Minibinder design notes: UPF0235 protein EKL02_04625

Sequences

Target, UPF0235 protein EKL02_04625 from Burkholderiales (possibly one domain of it): MSRKEGKPATACLRLQVQVMPNAKRTGVAGMHGDALKIRLQAQPVEGKANEALVRFVADALALPKSAVAVSHGATSRRKLLEIVAPGMTTESVREALLARANAE
Binder, starting design, a 64-residue minibinder: SNGFYIDANLEERPIKEGTLEELEAAVKEREDFLKENPNAPEELKERKRRMRREALEEIERRRQ

A model of the two together, with the target as the first chain:
């Protein structure tokens, strides 16, 4: 095993999502390119959709809401989330969220 | 500058490749993030502060 010095041990991840507002249920709807598609019950008002998105993702990953933030695309259906999730990678986060779609 | 910004396709791009308009938007987005997310983890807030500073430094460099 090897250790690399020079980088903090933070797990700040970026996750591209495509939101689908006005859905009957909030949930993962698959992939669109590299972006994870997420249905949201929230109306397509930017503050409401972003709040619902953050809440859903944080709950799905068992993280506090403060660990998930919309960093780009606040007024767009394509959004970038930044997530502090120690011990995870962007791929493992994406897989965990997709597995939740299958269970729902 | 050695930093990055996020372009319209949500991809990291070197700050030197950004237009002034893109860099100014990046600064504003970082400012808005810090204002709207006071309880975010300190590591993330520090990263946003650094990225904001790097974009501002490049904007200022181009104006000299």
């Amino acid at each position: 095993m090897s250790r690399k010095e020079g980088k903090p041990a933070t797990a700040c991840l970026r996750l591209q999502v495509q939101v689908m507002p006005n859905a009957k249920r909030t949930g993962v709807a698959g992939m669109h390119g590299d972006a994870l598609k997420i249905r949201l019950q929230a109306q397509p008002v930017e503050g409401k959709a972003n709040e619902a998105l953050v809440r859903f993702v944080a709950d799905a990953l068992a993280l506090p809401k403060s660990a998930v933030a919309v960093s780009h695309g606040a007024t767009s259906r394509r959004k970038l989330l930044e997530i502090v999730a120690p011990g995870m990678t962007t791929e493992s986060v994406r897989e965990a969220l997709l597995a939740r779609a299958n269970a729902e | 500058s050695n930093g990055f910004y996020i372009d319209a396709n949500l991809e990291e791009r070197p700050i030197k490749e950004g237009t002034l308009e893109e860099l100014e938007a990046a600064v504003k987005e970082r400012e808005d993030f810090l204002k709207e997310n006071p309880n975010a983890p300190e590591e993330l807030k520090e990263r946003k502060r650094r990225m904001r500073r790097e974009a501002l430094e490049e904007i200022e460099r181009r104006r000299q």

Site

The site lies mostly on target strands. C12, R14 and Q16 sit on one stretch, A69, V70, S71 and H72 on another, and R78, K79, L80, E82 and V84 on a third. S66 and A67 come from a helix and A11 from a loop. The surface is mixed: small or greasy around C12, A67, A69, V70 and V84, positively charged at R14, R78 and K79, and negatively charged at E82. The starting design has no confidently modelled placement on this surface.

The binding effects described here are plausible, but they are only predictions, and the structures are computed too; nothing has been measured.

Each design below is compared with the running best at that point, beginning with the starting design.

Designs

1. This design carries the mutations N37Y, in a binder loop, and R47N, on the binder's second helix. Predicted affinity is essentially unchanged, and the starting design stays the running best. Neither the old nor the new residues have a trustworthy modelled position on the target, so there are no contacts to compare. The result cannot say whether an aromatic ring at 37 or the loss of a positive charge at 47 matters.

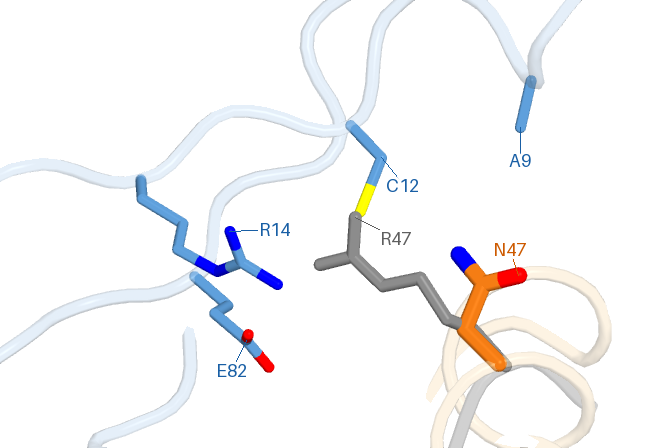
Close-up of R47N near target residues C12, R14 and E82, with the old side chain in gray, the new one in orange and the target's residues in blue. Throughout, dashed lines are the polar contacts of just the one model drawn; a bond that most other predictions lack is treated as absent in the text.

2. Two mutations arrive together: P41N in a binder loop and E43I near the start of the second helix. Predicted affinity rises, and both carry forward in the new running best. The binder now has a confident modelled position. N41 forms a backbone-to-backbone H-bond with the target's S66 and rests against V84, which I43 also touches. An isoleucine probably suits greasy V84 better than a charged glutamate would, but the two mutations are not separated, so neither can claim the gain.

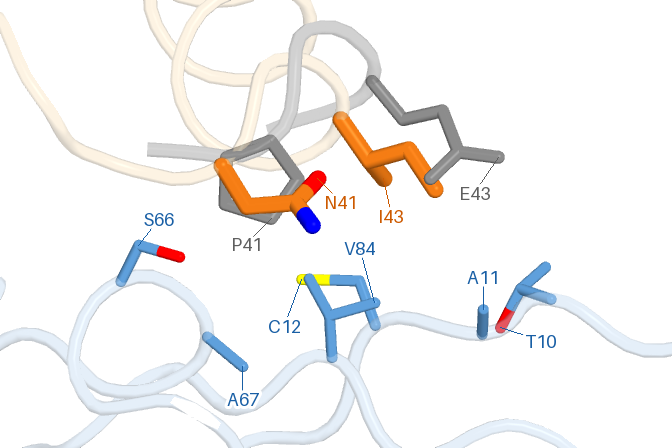
Close-up of P41N and E43I near target residues S66, A67 and V84.

3. Here the first helix changes twice, with E29M and F33A. Predicted affinity stays about level, so neither mutation is kept. In the running best, E29 H-bonds to the target's H72 and lies against it, while F33 covers A69 and S71. M29 keeps only the contact with H72, and A33 only the one with S71. Elsewhere, binder R30 gains a salt bridge with E82, and N37 reaches A69 and the backbone of V70. These new contacts may offset the lost ones.

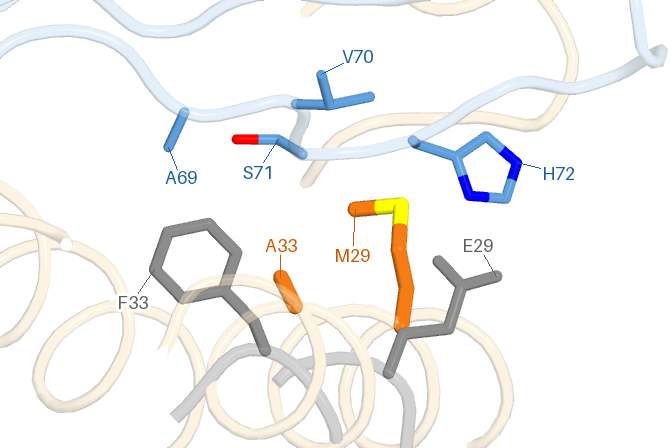
Close-up of F33A and E29M near target residues A69, V70, S71 and H72.

4. A single mutation, K48H, falls on the second helix. Predicted affinity rises, and H48 joins the running best. The old lysine makes a salt bridge with the target's E82. Histidine gives that up for an H-bond to the same E82 and adds contact with S71. A plausible reading is that the ring serves both neighbors while still offering E82 a polar partner. Nearby, E29 trades its H-bond with H72 for one to the backbone of G73, and R30 moves against H72.

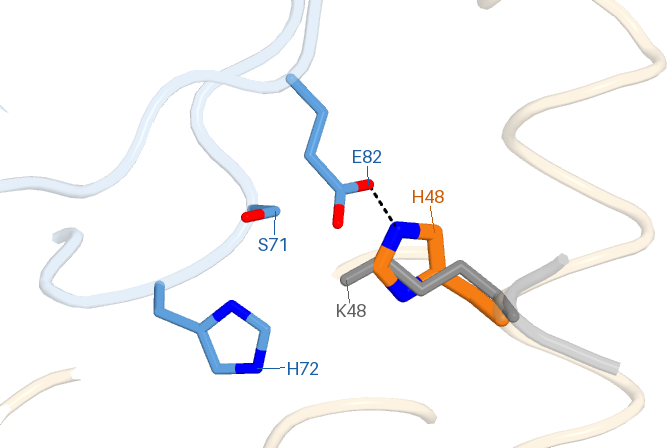
Close-up of K48H near target residues S71, H72 and E82.

5. N39D, in the loop, is paired with L44D, on the second helix. Predicted affinity drops sharply, and the running best stands. Before the change, N39 only grazes the target's S66, whereas L44 sits against C12 and V84. With both aspartates in place, the model no longer settles on a confident position. Putting a charge where leucine meets a greasy patch is the likelier cause, though the pair was never split.

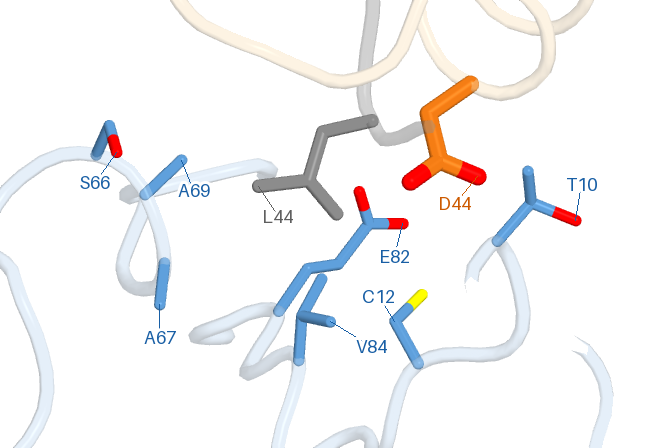
Close-up of L44D near target residues C12, A67, E82 and V84.

6. L10E is the only mutation here, on the binder's second strand. It brings a steep fall in predicted affinity and is not kept. L10 lies across the target's Q16, R78, K79 and L80; with glutamate there, the confident placement is gone. On charge alone, glutamate might seem a fair match for R78 and K79. The prediction suggests that leucine's greasy contact is worth more at this spot than a possible charge pairing.

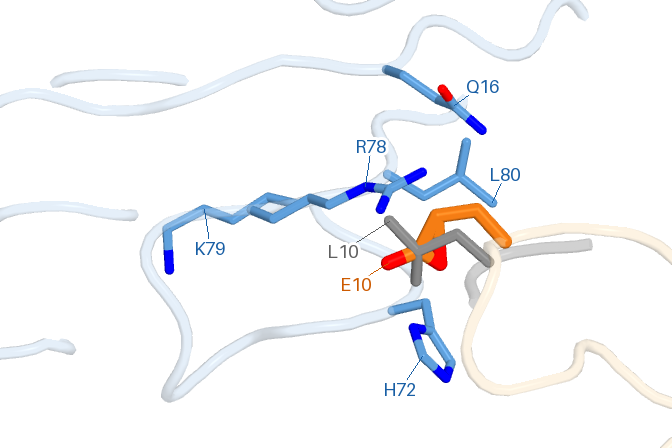
Close-up of L10E near target residues Q16, R78, K79 and L80.

7. Neighboring positions on the second helix change together, E46V and R47S. Predicted affinity rises, and both mutations enter the running best. The contacts explain this only in part. Neither E46 nor V46 holds a steady contact with the target. R47 touches C12 and pairs with E82, but it also sits close to the target's R14, another positive charge; S47 makes no lasting contact. Relief from that repulsion may outweigh the lost salt bridge, and V46 may contribute in a way the contacts do not show.

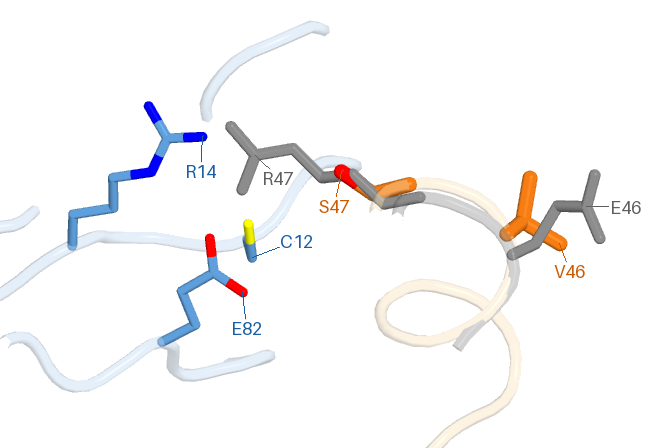
Close-up of R47S and E46V near target residues C12, R14 and E82.

8. On the first helix, E29R is made alone. Predicted affinity rises again, and R29 is carried forward. Glutamate at this position only lies against the target's H72. Arginine keeps that contact and adds an H-bond to the backbone of S71, which its longer, H-bonding side chain may favor. There is a cost next door: binder R30 loses its own H-bond to the S71 backbone and now sits near R14, like charge facing like.

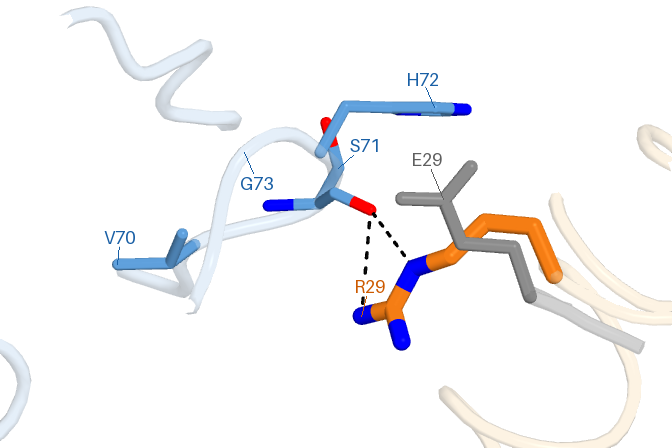
Close-up of E29R near target residues V70, S71 and H72.

9. R29K comes with A40N, a loop mutation. Predicted affinity falls steeply, and the running best keeps R29 and A40. Although lysine preserves the positive charge of arginine, the confident position disappears, and with it the H-bond to the S71 backbone and the contact with H72. A40 had only brushed S66. Lysine has fewer H-bonding groups than arginine, which may matter here, but the polar asparagine at 40 could equally be at fault.

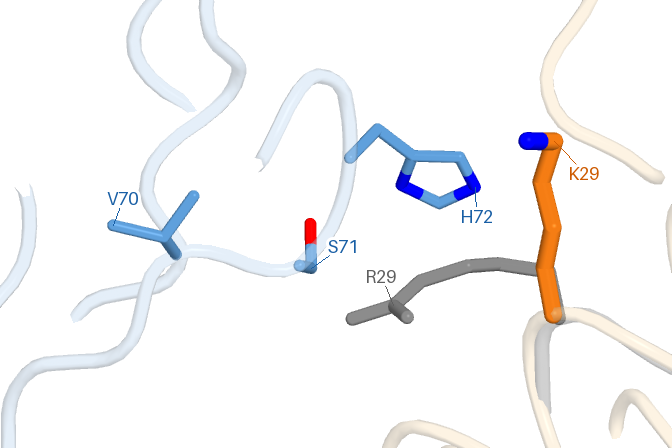
Close-up of R29K near target residues V70, S71 and H72.

10. A8T, in a loop, and L44F, on the second helix, are made together. Predicted affinity falls, so both are dropped. Residue 8 has no steady target contact in either version. F44 touches more of the target than L44 did, reaching A67, V68, A69 and I83 as well as C12, E82 and V84. Meanwhile, binder I6 loses R14 and N41 loses V84. The bulkier ring may disturb those neighbors, so more contact at one position need not mean a better predicted fit overall.

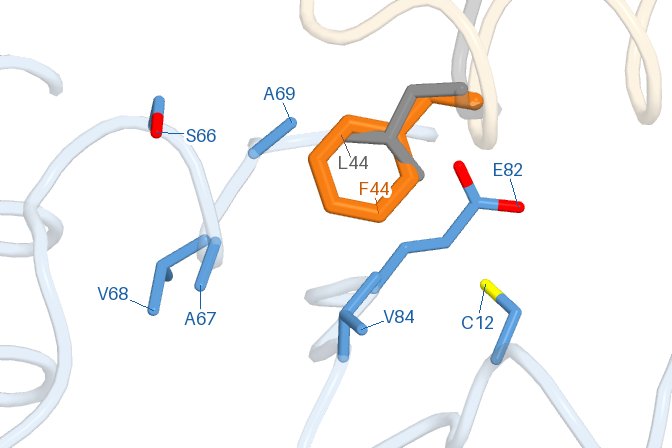
Close-up of L44F near target residues C12, A67, A69, E82 and V84.

11. The next pair is R30D on the first helix and M51V on the second. Predicted affinity rises, and both join the running best. R30 had been sitting near the target's R14, positive beside positive; D30 makes no steady contact, so the likely benefit is the removal of that repulsion. M51 had merely grazed R14, and V51 does not reach the target. R29 also gains an H-bond to the backbone of V70, while L44 gives up its contact with E82. The share owed to each mutation is unknown.

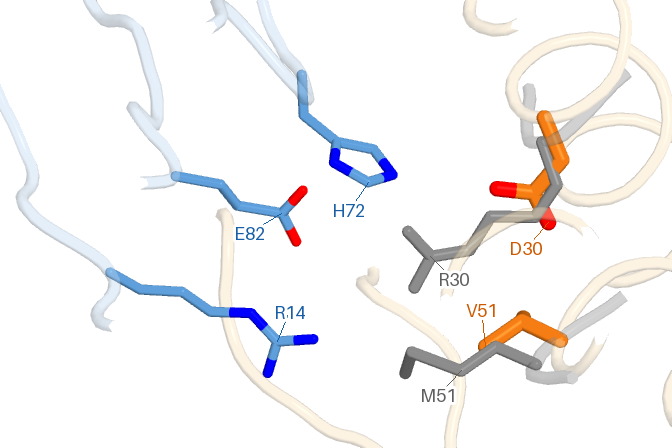
Close-up of R30D and M51V near target residues R14, H72 and E82.

12. This design changes both outer strands of the binder's contact face, with I6D on the first and E12Q on the second. Predicted affinity falls, and neither is kept. I6 rests against the target's R14, H72 and L80, and E12 forms a salt bridge with R14. D6 and Q12 hold no steady contact. Binder Y5 moves onto the same three residues that I6 had covered, evidently without making up the difference. Losing a greasy contact and a charge pair together probably hurts, in unknown proportion.

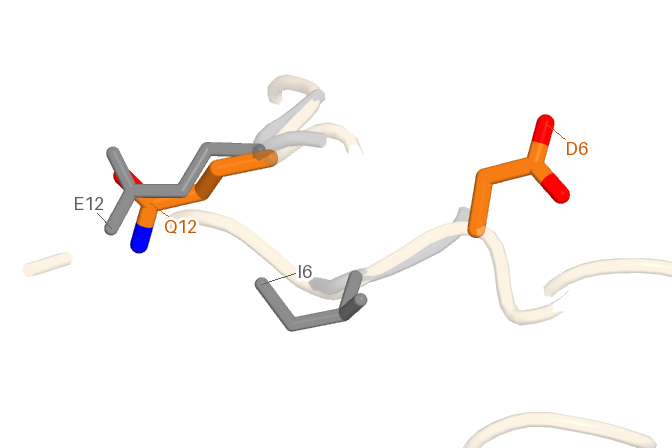
Close-up of I6D and E12Q, with the old binder laid onto the new pose and no target residue close enough to be drawn.

13. Tyrosine enters twice, as E12Y on the second strand and F33Y on the first helix. Predicted affinity falls a long way, and the running best is unchanged. E12 had paired with the target's R14, and F33 had covered A69, V70 and S71. Afterwards there is no confident placement. Tyrosine cannot replace glutamate's negative charge beside R14, which may be part of the cause; the added hydroxyl at 33 is another candidate.

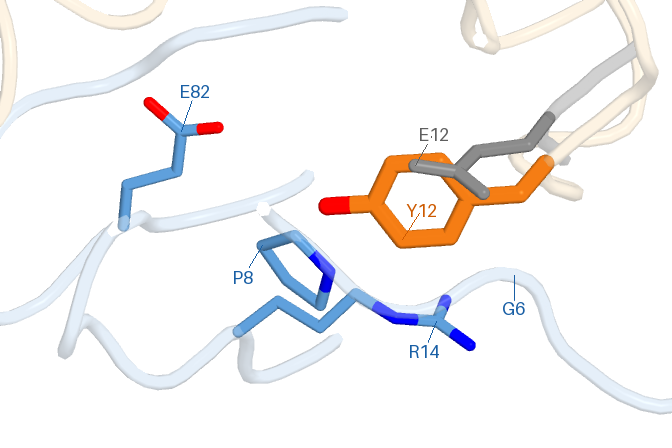
Close-up of E12Y near target residues R14 and E82.

14. I6N, on the first strand, is combined with I43Y, on the second helix. The result is a large fall in predicted affinity, and both isoleucines stay. N6 gains an H-bond to the target's R14 and still touches H72, but it loses L80. Y43 remains against V84, as I43 was. Other contacts weaken too: L10 loses its backbone H-bond to Q16 and its contact with K79, and R29 loses the V70 backbone. A polar side chain at 6 may be a poor trade for a greasy one, though Y43 may share the blame.

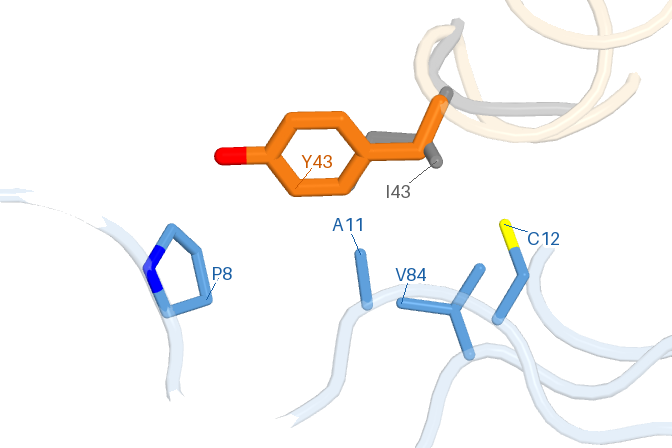
Close-up of I43Y near target residues A11, C12 and V84.

15. I6D returns, this time with N41R in the loop. Predicted affinity falls, and the running best holds. R41 keeps the backbone H-bond with the target's S66 and the contact with V84, and adds S66 and A67 side by side. D6 again has no steady contact, Y5 again shifts onto R14, H72 and L80, and E12 loses its salt bridge with R14. Since residue 41 gains contacts, the loss of greasy contact at 6 is the likelier cause, but not a proven one.

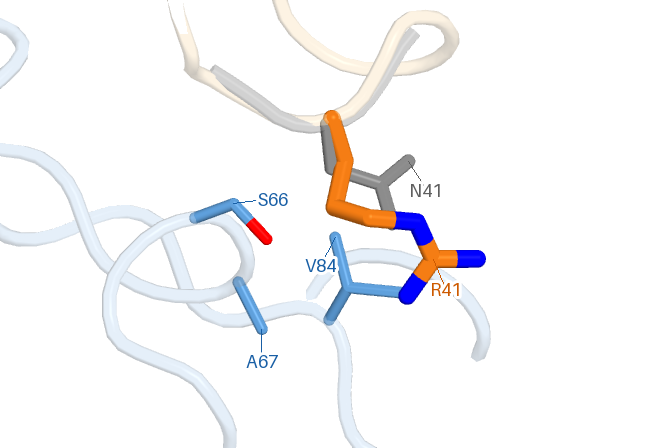
Close-up of N41R near target residues S66, A67 and V84.

16. F33M stands alone on the first helix. Predicted affinity falls, and F33 is retained. Phenylalanine lies firmly against the target's A69, V70 and S71. Methionine is also greasy, yet it only skims those residues and E82. The flat aromatic ring probably covers this patch better than a flexible chain does.

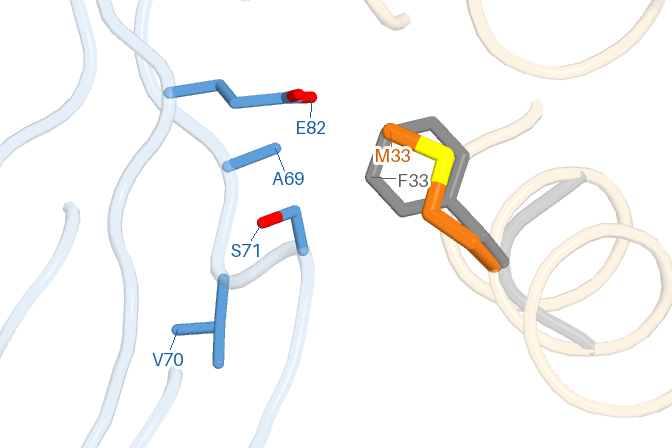
Close-up of F33M near target residues A69, V70, S71 and E82.

Overall best

The overall best is design 11, which carries P41N, E43I, K48H, E46V, R47S, E29R, R30D and M51V. Its predicted affinity is far higher than that of the starting design, and its modelled interface is confident.

Binder, final design: SNGFYIDANLEERPIKEGTLEELEAAVKRDEDFLKENPNANEILKVSHRRVRREALEEIERRRQ

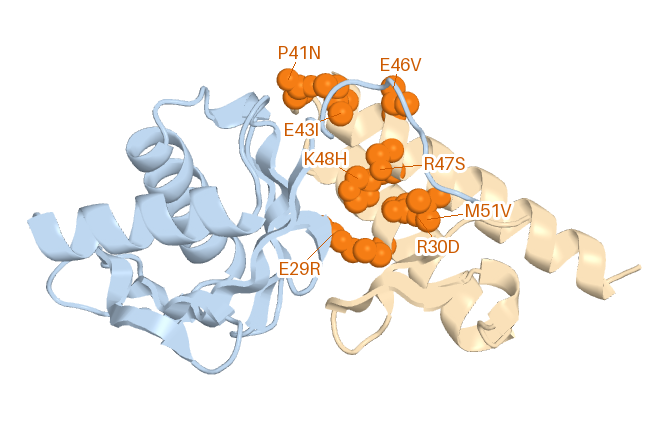
The whole final complex, with the target in pale blue, the binder in pale orange and the side chains that differ from the start as orange spheres.

What this target wants from a binder

The predictions favor greasy side chains at several binder positions. The clearest is L10, over R78, K79 and L80, where glutamate alone is enough to lose the confident placement. I6, against R14, H72 and L80, looks similar: every design with a polar residue there does worse, though always with a second mutation present. L44, facing C12 and V84, seems to want a leucine-sized group, since designs with aspartate or phenylalanine both fall, again in company. I43 suits V84, but its own share is unresolved.

F33 is favored over methionine against A69, V70 and S71. The case is not absolute, because alanine, alongside E29M, left an earlier running best about level.

Polar groups pay where they have a definite partner. R29 reaches the backbone of V70 and S71 and lies on H72, and H48 serves both S71 and E82; each of these mutations raised predicted affinity by itself. E12 pairs with R14, and both designs that replace it fall, though neither isolates it. N41 contributes a backbone H-bond to S66, which arginine also keeps.

What to avoid, on these predictions, is charge in the greasy contacts at 10 and probably at 6 and 44. Extra positive charge near R14 also looks unhelpful: the designs that remove R47 and R30 from its vicinity both improve, although each carries another mutation as well.